# Fitting a minibinder to a mixed protein surface

How can one small protein cover greasy side chains while also satisfying the polar groups beside them? Burying hydrocarbon is favorable, but taking water from a charge is costly unless a partner replaces it. Our site poses this problem with aromatic, acidic and basic residues spread over helices and loops.

The target is 2-C-methyl-D-erythritol 2,4-cyclodiphosphate synthase from the Terrabacteria group, and the binder has 82 residues. All structures and binding changes here are a computer model's predictions, not experimental observations.

Target sequence: MRIGFSKDVHKLIKNRPLILGGVNIPYKKGLDAYSDGDVVLHSLIDAIFGALNKGDIGINFPNTDPKYHNCDSIFLLKETKKIIDICMVNIDYIDIFISCEEPKLETYVGFMKANISEVLDIDINRIGIQCGTNEGLGYIGKKKGIESFATILLKEKSDEQN

Starting binder: QPVAVFSADGRAKALPVEYEGKRVLVNAYYSPRNNLPLARAVALADDDDDDDDEDKRQLYRVEPELEGGKIYVTILEPLPNQ

The predicted pose of the binder on its target:
Amino acid sequence: MRIGFSKDVHKLIKNRPLILGGVNIPYKKGLDAYSDGDVVLHSLIDAIFGALNKGDIGINFPNTDPKYHNCDSIFLLKETKKIIDICMVNIDYIDIFISCEEPKLETYVGFMKANISEVLDIDINRIGIQCGTNEGLGYIGKKKGIESFATILLKEKSDEQN
Amino acid sequence: QPVAVFSADGRAKALPVEYEGKRVLVNAYYSPRNNLPLARAVALADDDDDDDDEDKRQLYRVEPELEGGKIYVTILEPLPNQ
């Protein structure tokens, strides 16, 4: 049994789409990144690589590789799934916490879970996503950024049944 | 009464509709892995991207129903803006 944990954060800036969990969320700002800035999927991917002991998103999907240039985070999650499949593990549970002062995310959470469920081929009930504000405190509470924390629990497959 | 009907083909879809005199964007998605219809609805702004406060967009509680390979979306009530 293995556990992975990671965090991602990006600054909110005007005139960018806001993409979280693969969902385009109507808002006046989006996250400042060379990619789509999807902190939810980035934190999840990093948690997966942490649990696999395979580094992080930057090591596995370097910006200098043309294959990963300008790709969206759903594509990176699909590539991550291919790596999971050869590591002889099963995903047991995913738990995600999104620190977001604004906008409200509740109506989008189901769509985020569905995206993750379809890509990772796991039941949606194995994916928890909670959202919370920072009570007006710090860079999250002042609407300067959004952050996501992801935890994943992996179980090893039995080789004896193959 | 449903405000929109979508094919349940596993692709995310959007449809603007009229609801109580407003333009509302309805989104729907069928998750084949989970046999689960999902939907959301948000009021459209009539003007271009000069809206300073997207938090003022009216969100709605919706009910998706999967029947006969289609998603029927009903708007139940406006959600609070807070």
């Amino acid at each position: 049994m293995r556990i992975g944990f990671s965090k991602d954060v990006h600054k909110l800036i005007k005139n960018r789409p806001l993409i979280l969990g693969g969902v385009n969320i109507p808002y006046k700002k989006g996250l400042d990144a060379y990619s789509d800035g999807d902190v939810v999927l980035h934190s999840l991917i990093d948690a997966i690589f942490g649990a696999l002991n395979k580094g992080d998103i930057g090591i596995n999907f370097p910006n200098t590789d043309p294959k990963y240039h300008n790709c969206d985070s759903i594509f990176l999650l699909k590539e991550t799934k291919k790596i999971i499949d050869i590591c002889m593990v099963n995903i047991d549970y995913i738990d995600i916490f999104i620190s977001c002062e604004e906008p409200k995310l509740e109506t989008y959470v189901g769509f985020m879970k569905a995206n993750i469920s379809e890509v990772l081929d796991i039941d949606i009930n194995r994916i928890g996503i909670q959202c919370g504000t920072n009570e007006g405190l710090g860079y999250i509470g002042k609407k300067k950024g959004i952050e996501s924390f992801a935890t994943i629990l992996l179980k090893e497959k039995s080789d004896e049944q193959n | 009464q449903p405000v929109a009907v979508f094919s349940a083909d596993g692709r995310a879809k959007a449809l603007p509709v009229e609801y109580e005199g407003k333009r509302v964007l309805v989104n729907a998605y069928y998750s084949p892995r989970n046999n689960l219809p999902l939907a959301r609805a948000v009021a459209l702004a009539d003007d271009d991207d000069d809206d300073d406060d997207e938090d003022k967009r009216q969100l709605y509680r919706v009910e998706p129903e999967l029947e006969g390979g289609k998603i029927y979306v009903t708007i139940l009530e406006p959600l609070p803006n807070q």

Each step mutates the template, meaning the best design so far. Mutations are always in the binder.

## 1. Arg33Lys

Q: The binder's loop residue Arg33 forms salt bridges with target Asp121 and Asp123, lies against Asp121 and Ile122, and hydrogen-bonds to Glu118 and the Asp121 backbone. With budget only for predicted improvements, does Arg33Lys qualify?

A: It doesn't; predicted binding falls sharply, and the template stays. The model cannot place the variant reliably. Lysine keeps the charge but offers fewer hydrogen-bond donors, which may matter in this starting design.

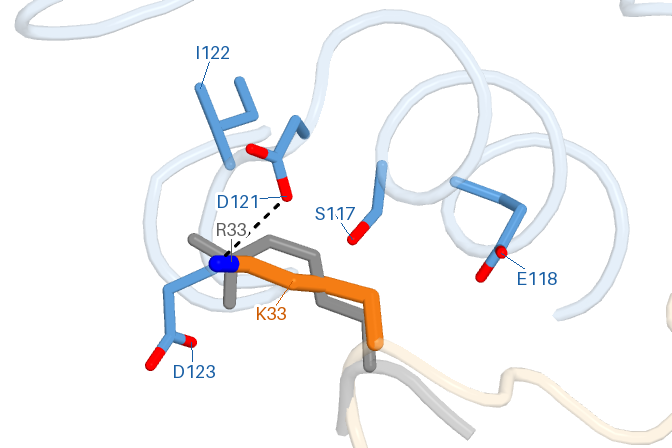
Arg33Lys near target Glu118, Asp121 and Asp123, with the old side chain gray, the new one orange and target residues blue. Dashes in these pictures mark polar contacts in a single prediction; only those that persist from model to model count as bonds in the text.

## 2. Ala28Pro, Ser31Asn and Glu54Phe

Q: On the binder's third strand, Ala28 grazes target Phe111 and Ser31 hydrogen-bonds to Glu118. Its loop residue Glu54 brushes target Lys28. Do Ala28Pro, Ser31Asn and Glu54Phe make a weaker or stronger partner?

A: Much weaker, the model suggests, so we keep the template. No dependable binding arrangement emerges. Proline lacks the backbone NH used in strand pairing, but any of these mutations could be responsible.

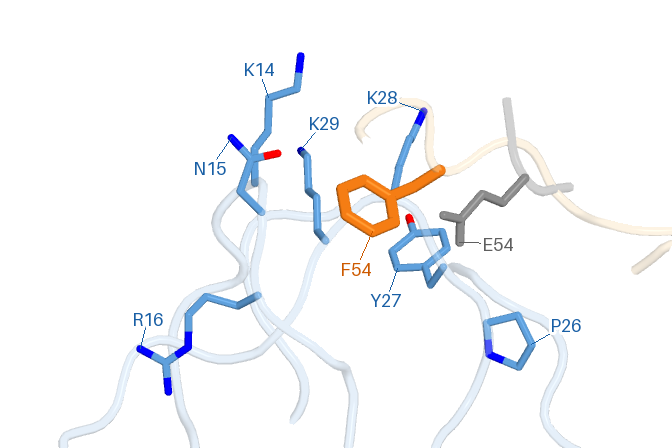
Glu54Phe, overlaid on the earlier design's pose, near target Pro26, Tyr27 and Lys28.

## 3. Arg40Ala

Q: Arg40, on the binder's fourth strand, rests against target Tyr108 and Phe111. May I ask whether Arg40Ala is bad news for predicted binding?

A: No, it is good news, and the variant becomes the template. Ala40 touches both rings and target Thr107. Binder Leu25, Asn27 and Arg57 now reach target Pro26, Phe111 and Pro103, respectively. Removing a long, charged side chain probably lets the sheet settle closer.

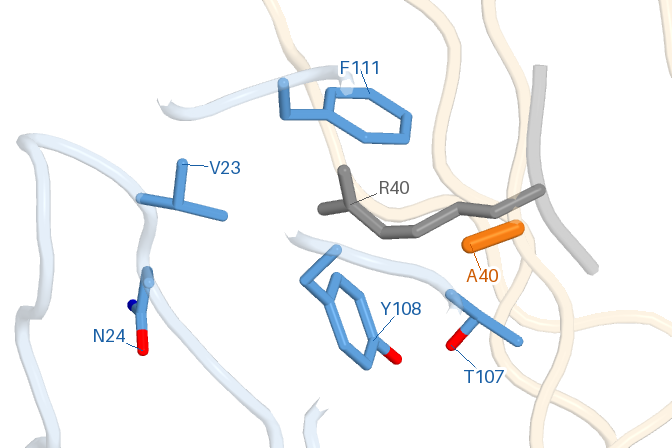
Arg40Ala beside target Thr107, Tyr108 and Phe111.

## 4. Arg33Lys

Q: In the Ala40 template, binder Arg33 keeps its earlier contacts and also hydrogen-bonds to the target's Ile122 backbone. Is Arg33Lys predicted to bind worse than this template?

A: No, they are comparable, and arginine stays. Lys33 keeps the packing, the Asp121 salt bridge and its backbone bond to Glu118, but loses the Asp123 bridge and the bonds to the target backbone. The better fit around Ala40 may cushion a mutation that was costly in step 1.

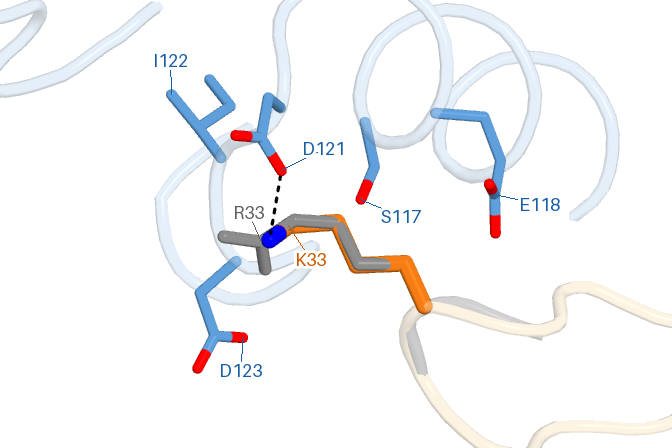
Arg33Lys beside target Asp121, Ile122 and Asp123.

## 5. Arg33Ser and Gln82Asn

Q: Binder Arg33 pairs with the target's aspartates, while the terminal Gln82 leans on target Lys104. If we pay only for predicted gains, do Arg33Ser and Gln82Asn qualify?

A: They don't; computed binding drops steeply, and neither is kept. The variant's position on the target is uncertain. Serine has neither the reach nor the charge to pair with the aspartates, though Asn82 could share the blame.

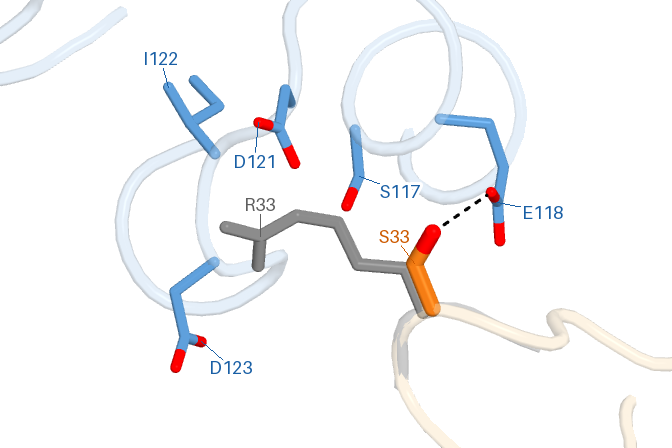
Arg33Ser near target Glu118, Asp121 and Asp123.

## 6. Tyr29Trp and Leu79Met

Q: Tyr29, on the binder's third strand, covers target Phe111 and Ala114, and its loop residue Leu79 just reaches Thr107. Do Tyr29Trp and Leu79Met give a weaker or stronger partner?

A: Apparently neither, in the model, so the template stands. Trp29 extends to target Glu118, and Met79 meets Glu106 and Thr107. Binder Glu54 gains a salt bridge with target Lys143 but approaches the like-charged Glu102. Binder Arg57 finds target Tyr27, while binder Asn27 leaves Phe111. These gains and losses may cancel.

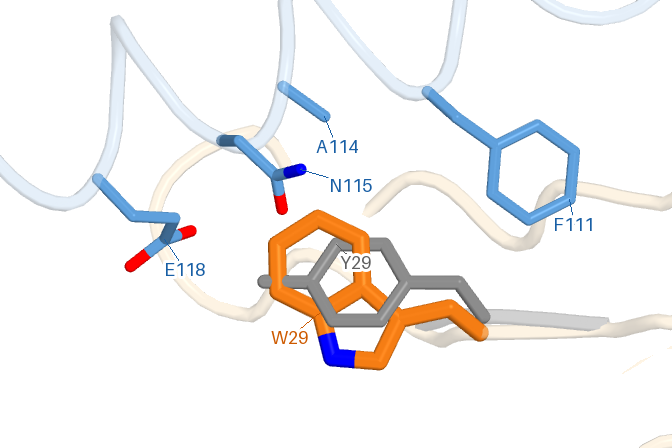
Tyr29Trp beside target Phe111, Ala114 and Glu118.

## 7. Tyr29Met

Q: Binder Tyr29 still lies over Phe111 and Ala114 on the target's helix. Would you mind telling me whether Tyr29Met is bad news?

A: No, the prediction improves, and Met29 joins the template. It touches the same residues, so the contacts alone do not explain the gain. A flexible, nonpolar chain may follow this surface more closely than a rigid ring.

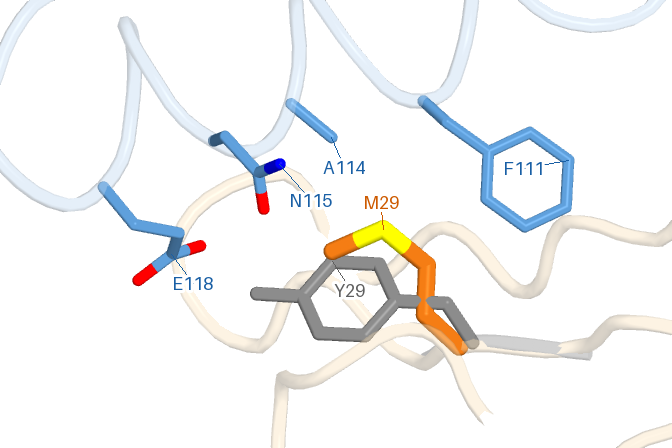
Tyr29Met against target Phe111 and Ala114.

## 8. Ala28Met

Q: Next along the binder's strand, Ala28 makes only glancing contact with target Phe111. Is Ala28Met expected to bind worse than the template?

A: Yes, far worse, so alanine remains. The model finds no convincing placement. Side chains alternate sides along a strand, so position 28 probably faces away from the interface, where methionine could crowd the binder's own fold.

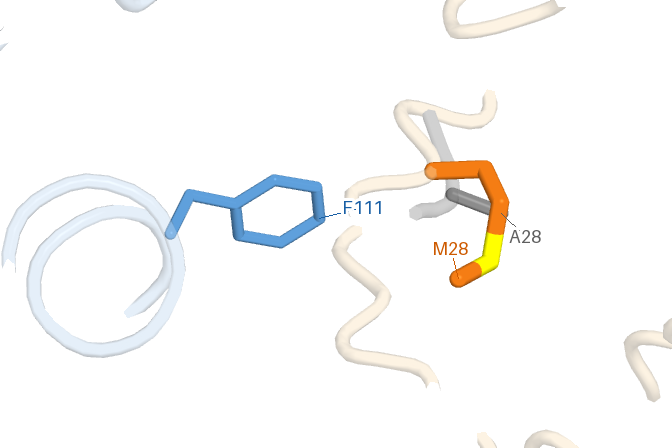
Ala28Met, overlaid on the earlier design's pose, near target Phe111.

## 9. Ala28Val

Q: Binder Ala28 again sits at the fringe of target Phe111. Does Ala28Val earn a place in a budget reserved for predicted improvements?

A: It doesn't; modelled binding goes down a long way, and the template is unchanged. Val28 still only skims Phe111, and binder Arg33 loses its bridge to target Asp123. Lys33 lacked that bridge without penalty in step 4, so this is an incomplete explanation. Valine usually suits strands, which points to limited room here.

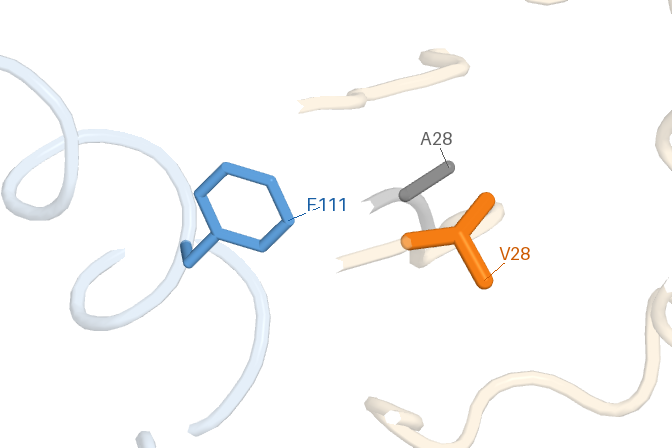
Ala28Val near target Phe111.

## 10. Ser31Asn

Q: Binder Ser31 hydrogen-bonds to Glu118 on the target's helix. Does Ser31Asn alone make a weaker or stronger partner?

A: Far weaker, by prediction, and we keep serine. No trustworthy complex emerges. Asparagine can also donate hydrogen bonds, but its larger amide may not fit where the short hydroxyl does. This mutation may also have contributed to the result in step 2.

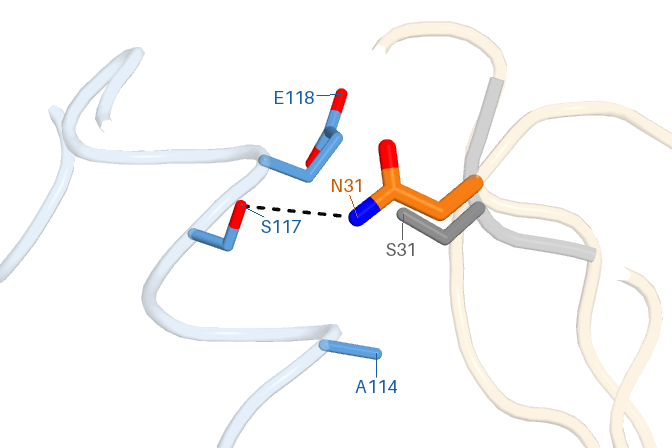
Ser31Asn near target Ala114, Ser117 and Glu118.

## 11. Arg33Asn and Glu54Gln

Q: Binder Arg33 spans target Asp121 and Asp123, while binder Glu54 lightly touches Glu102 and Lys143. Might I ask whether Arg33Asn with Glu54Gln is bad news?

A: Yes, predicted binding suffers greatly, and both are dropped. Asn33 hydrogen-bonds to target Asp121 and the Ser117 backbone and stays against Glu118, but the salt bridges and Ile122 contacts disappear. Gln54 remains peripheral. The lost positive charge is the likelier cause, although it is not tested alone.

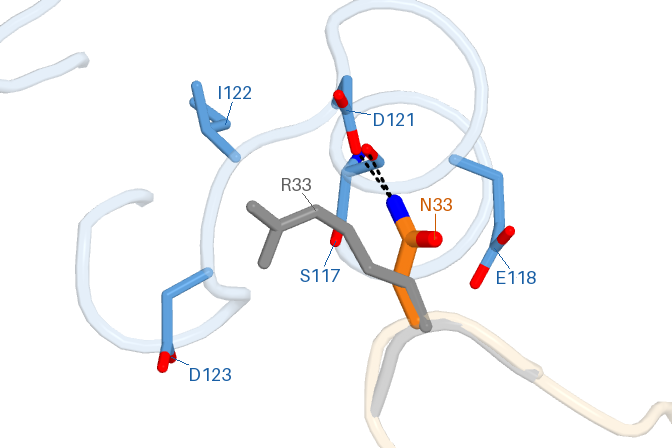
Arg33Asn beside target Ser117, Glu118 and Asp121.

## 12. Arg33Glu and Asp53Pro

Q: Binder Arg33 faces the target's acidic loop, and binder Asp53, also in a loop, grazes target Lys143. Do Arg33Glu and Asp53Pro bind worse than the template in the model?

A: Yes, much worse, so the template holds. The variant has no reliable placement. Glutamate would bring negative charge toward Asp121 and Asp123, making repulsion plausible, but the proline's effect cannot be separated out.

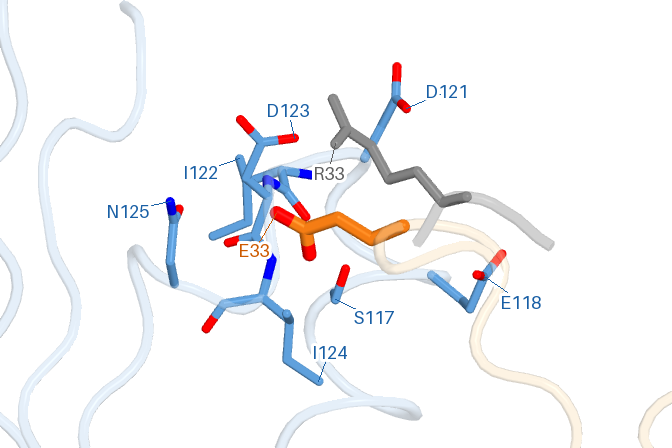
Arg33Glu, overlaid on the earlier design's pose, near target Glu118, Asp121 and Asp123.

## 13. Glu54Pro and Asp55Glu

Q: In the binder's acidic loop, Glu54 brushes target Glu102 and Lys143. Its neighbor Asp55 bonds to Glu102 through its backbone and lies against it despite their like charges. Can a budget for predicted gains cover Glu54Pro and Asp55Glu?

A: It can; computed binding goes up, and both enter the template. Pro54 nestles against target Tyr27, Glu102 and Pro103, while Glu55 shifts to Lys104. Better packing and relief of repulsion at position 55 could both help, even though binder Asp53 now approaches Glu102.

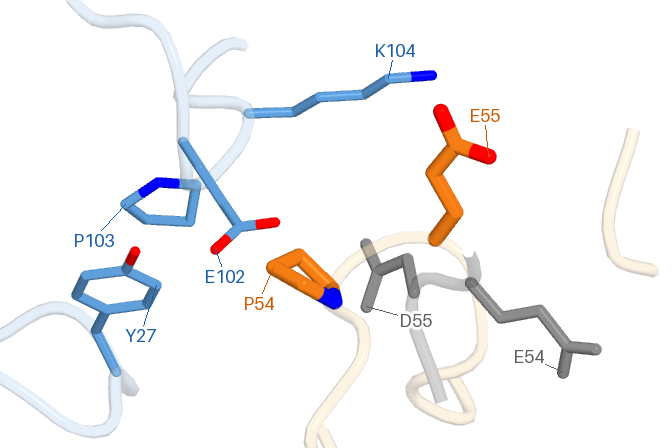
Glu54Pro and Asp55Glu, with the old binder overlaid on the new pose, near target Tyr27, Glu102, Pro103 and Lys104.

## 14. Ser31Ala and Ala40Ser

Q: Binder Ser31 touches and hydrogen-bonds to target Glu118, and binder Ala40 sits on Phe111. Do Ser31Ala and Ala40Ser yield a weaker or stronger partner?

A: Much weaker, it appears from the model; neither is retained. Both positions still touch their partners, but Ala31 lacks the hydrogen bond and Ser40 brings a hydroxyl to a greasy ring. Binder Ala12 and Met29 also lose target Asn115, and binder Ala14 loses Asn24. Either mutation might unsettle the sheet's fit.

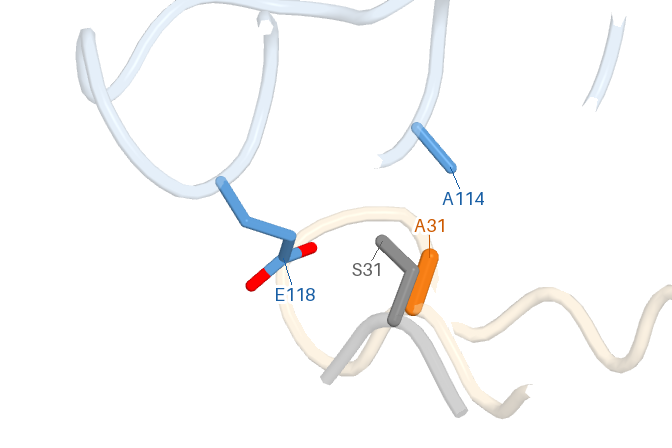
Ser31Ala beside target Ala114 and Glu118.

## 15. Asn27Leu

Q: Asn27, on the binder's third strand, lies against target Tyr108 and Phe111 and hydrogen-bonds to the Asn24 backbone. If I may ask, is Asn27Leu bad news?

A: Yes, predicted binding declines severely, and asparagine stays. Leu27 keeps the aromatic contacts but cannot make the hydrogen bond. As in step 14, the contacts of binder Ala12 and Met29 with target Asn115, and of Ala14 with Asn24, vanish. The amide probably holds the sheet in position in a way that hydrocarbon cannot.

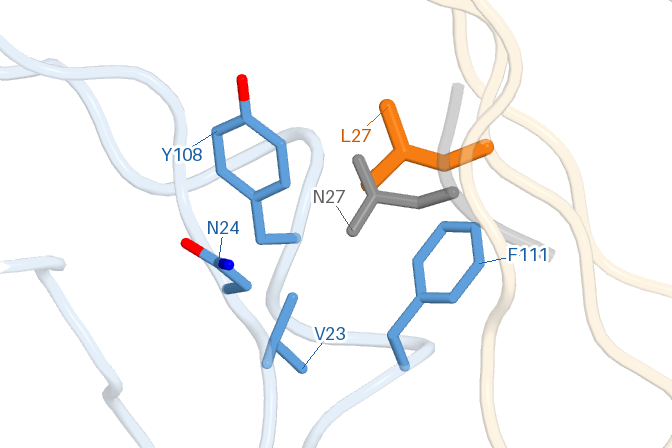
Asn27Leu among target Asn24, Tyr108 and Phe111.

## 16. Ala43Glu, Ala45Pro and Leu59Lys

Q: Binder Ala43, on the fourth strand, and Ala45, in the following loop, have no lasting target contact. Its loop residue Leu59 skims target Thr107. Are Ala43Glu, Ala45Pro and Leu59Lys predicted to bind worse than the template?

A: No, better, and this variant becomes the template. Pro45 rests on target Tyr27, Glu43 brushes Pro26, and Lys59 stays marginal to Thr107. Binder Asp50 gains a salt bridge with target Lys14. Proline packs well on aromatic rings and may steady the loop, but the credit belongs to the set.

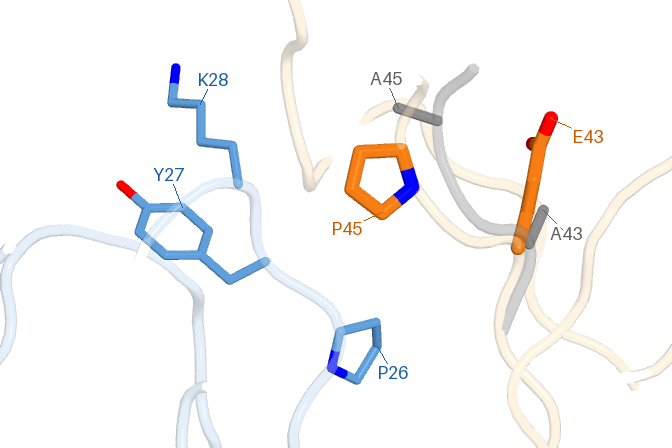
Ala45Pro and Ala43Glu near target Pro26, Tyr27 and Lys28.

## 17. Leu25Arg, Asn27Pro and Asp53Glu

Q: On the binder's third strand, Leu25 covers target Asn24 and Pro26, while Asn27 bonds to the Asn24 backbone and touches Tyr108 and Phe111. Binder Asp53 has no persistent contact. Spending only on predicted gains, do we buy Leu25Arg, Asn27Pro and Asp53Glu?

A: We don't; modelled binding plunges, and the template stays. The model cannot settle on a complex. Proline removes the hydrogen-bonding amide and may distort the strand, while arginine puts charge on an uncharged patch. Their separate effects are unknown.

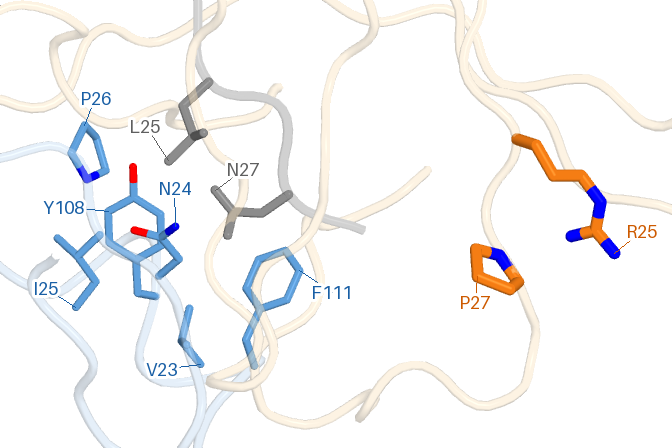
Asn27Pro and Leu25Arg, overlaid on the earlier design's pose, near target Asn24, Pro26, Tyr108 and Phe111.

## What this target wants

The best design comes from step 16 and carries Tyr29Met, Arg40Ala, Ala43Glu, Ala45Pro, Glu54Pro, Asp55Glu and Leu59Lys. It is predicted to bind far better than the starting design, with a confidently modelled interface.

Final binder: QPVAVFSADGRAKALPVEYEGKRVLVNAMYSPRNNLPLAAAVELPDDDDDDDDPEKRQKYRVEPELEGGKIYVTILEPLPNQ

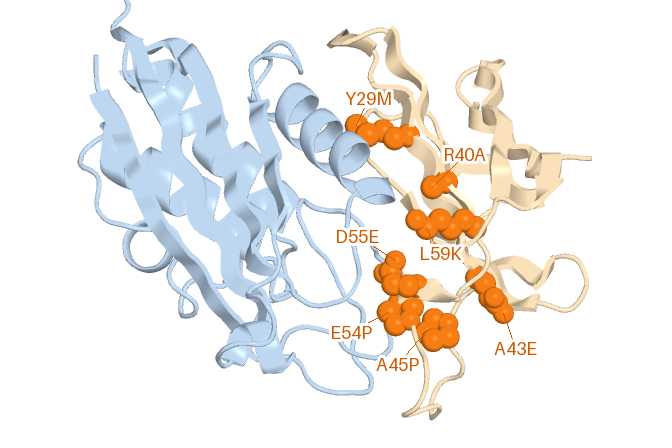
The final complex, with the target pale blue, the binder pale orange and side chains that differ from the start as orange spheres.

At the center, the predictions favor compact or flexible nonpolar side chains around target Phe111: alanine at binder position 40 and methionine at 29, alongside Leu38. They also favor well-placed hydrogen-bond donors, with binder Asn27 reaching the target's Asn24 backbone and Ser31 reaching Glu118. Facing target Asp121 and Asp123, binder position 33 does best with a long, positive side chain. Arginine is the safer choice, since lysine matches it in only one of the two templates tried.

At the edges, the favored design places binder Pro45 and Pro54 against target Tyr27, and pairs binder Asp50 and Glu55 with target Lys14 and Lys104, although these features arrived through combined mutations.

The predictions argue against enlarging binder Ala28, putting asparagine at 31, trading Asn27 for hydrocarbon or keeping arginine at 40. Short neutral or acidic residues at 33 also look unfavorable, though each was tried only alongside another mutation.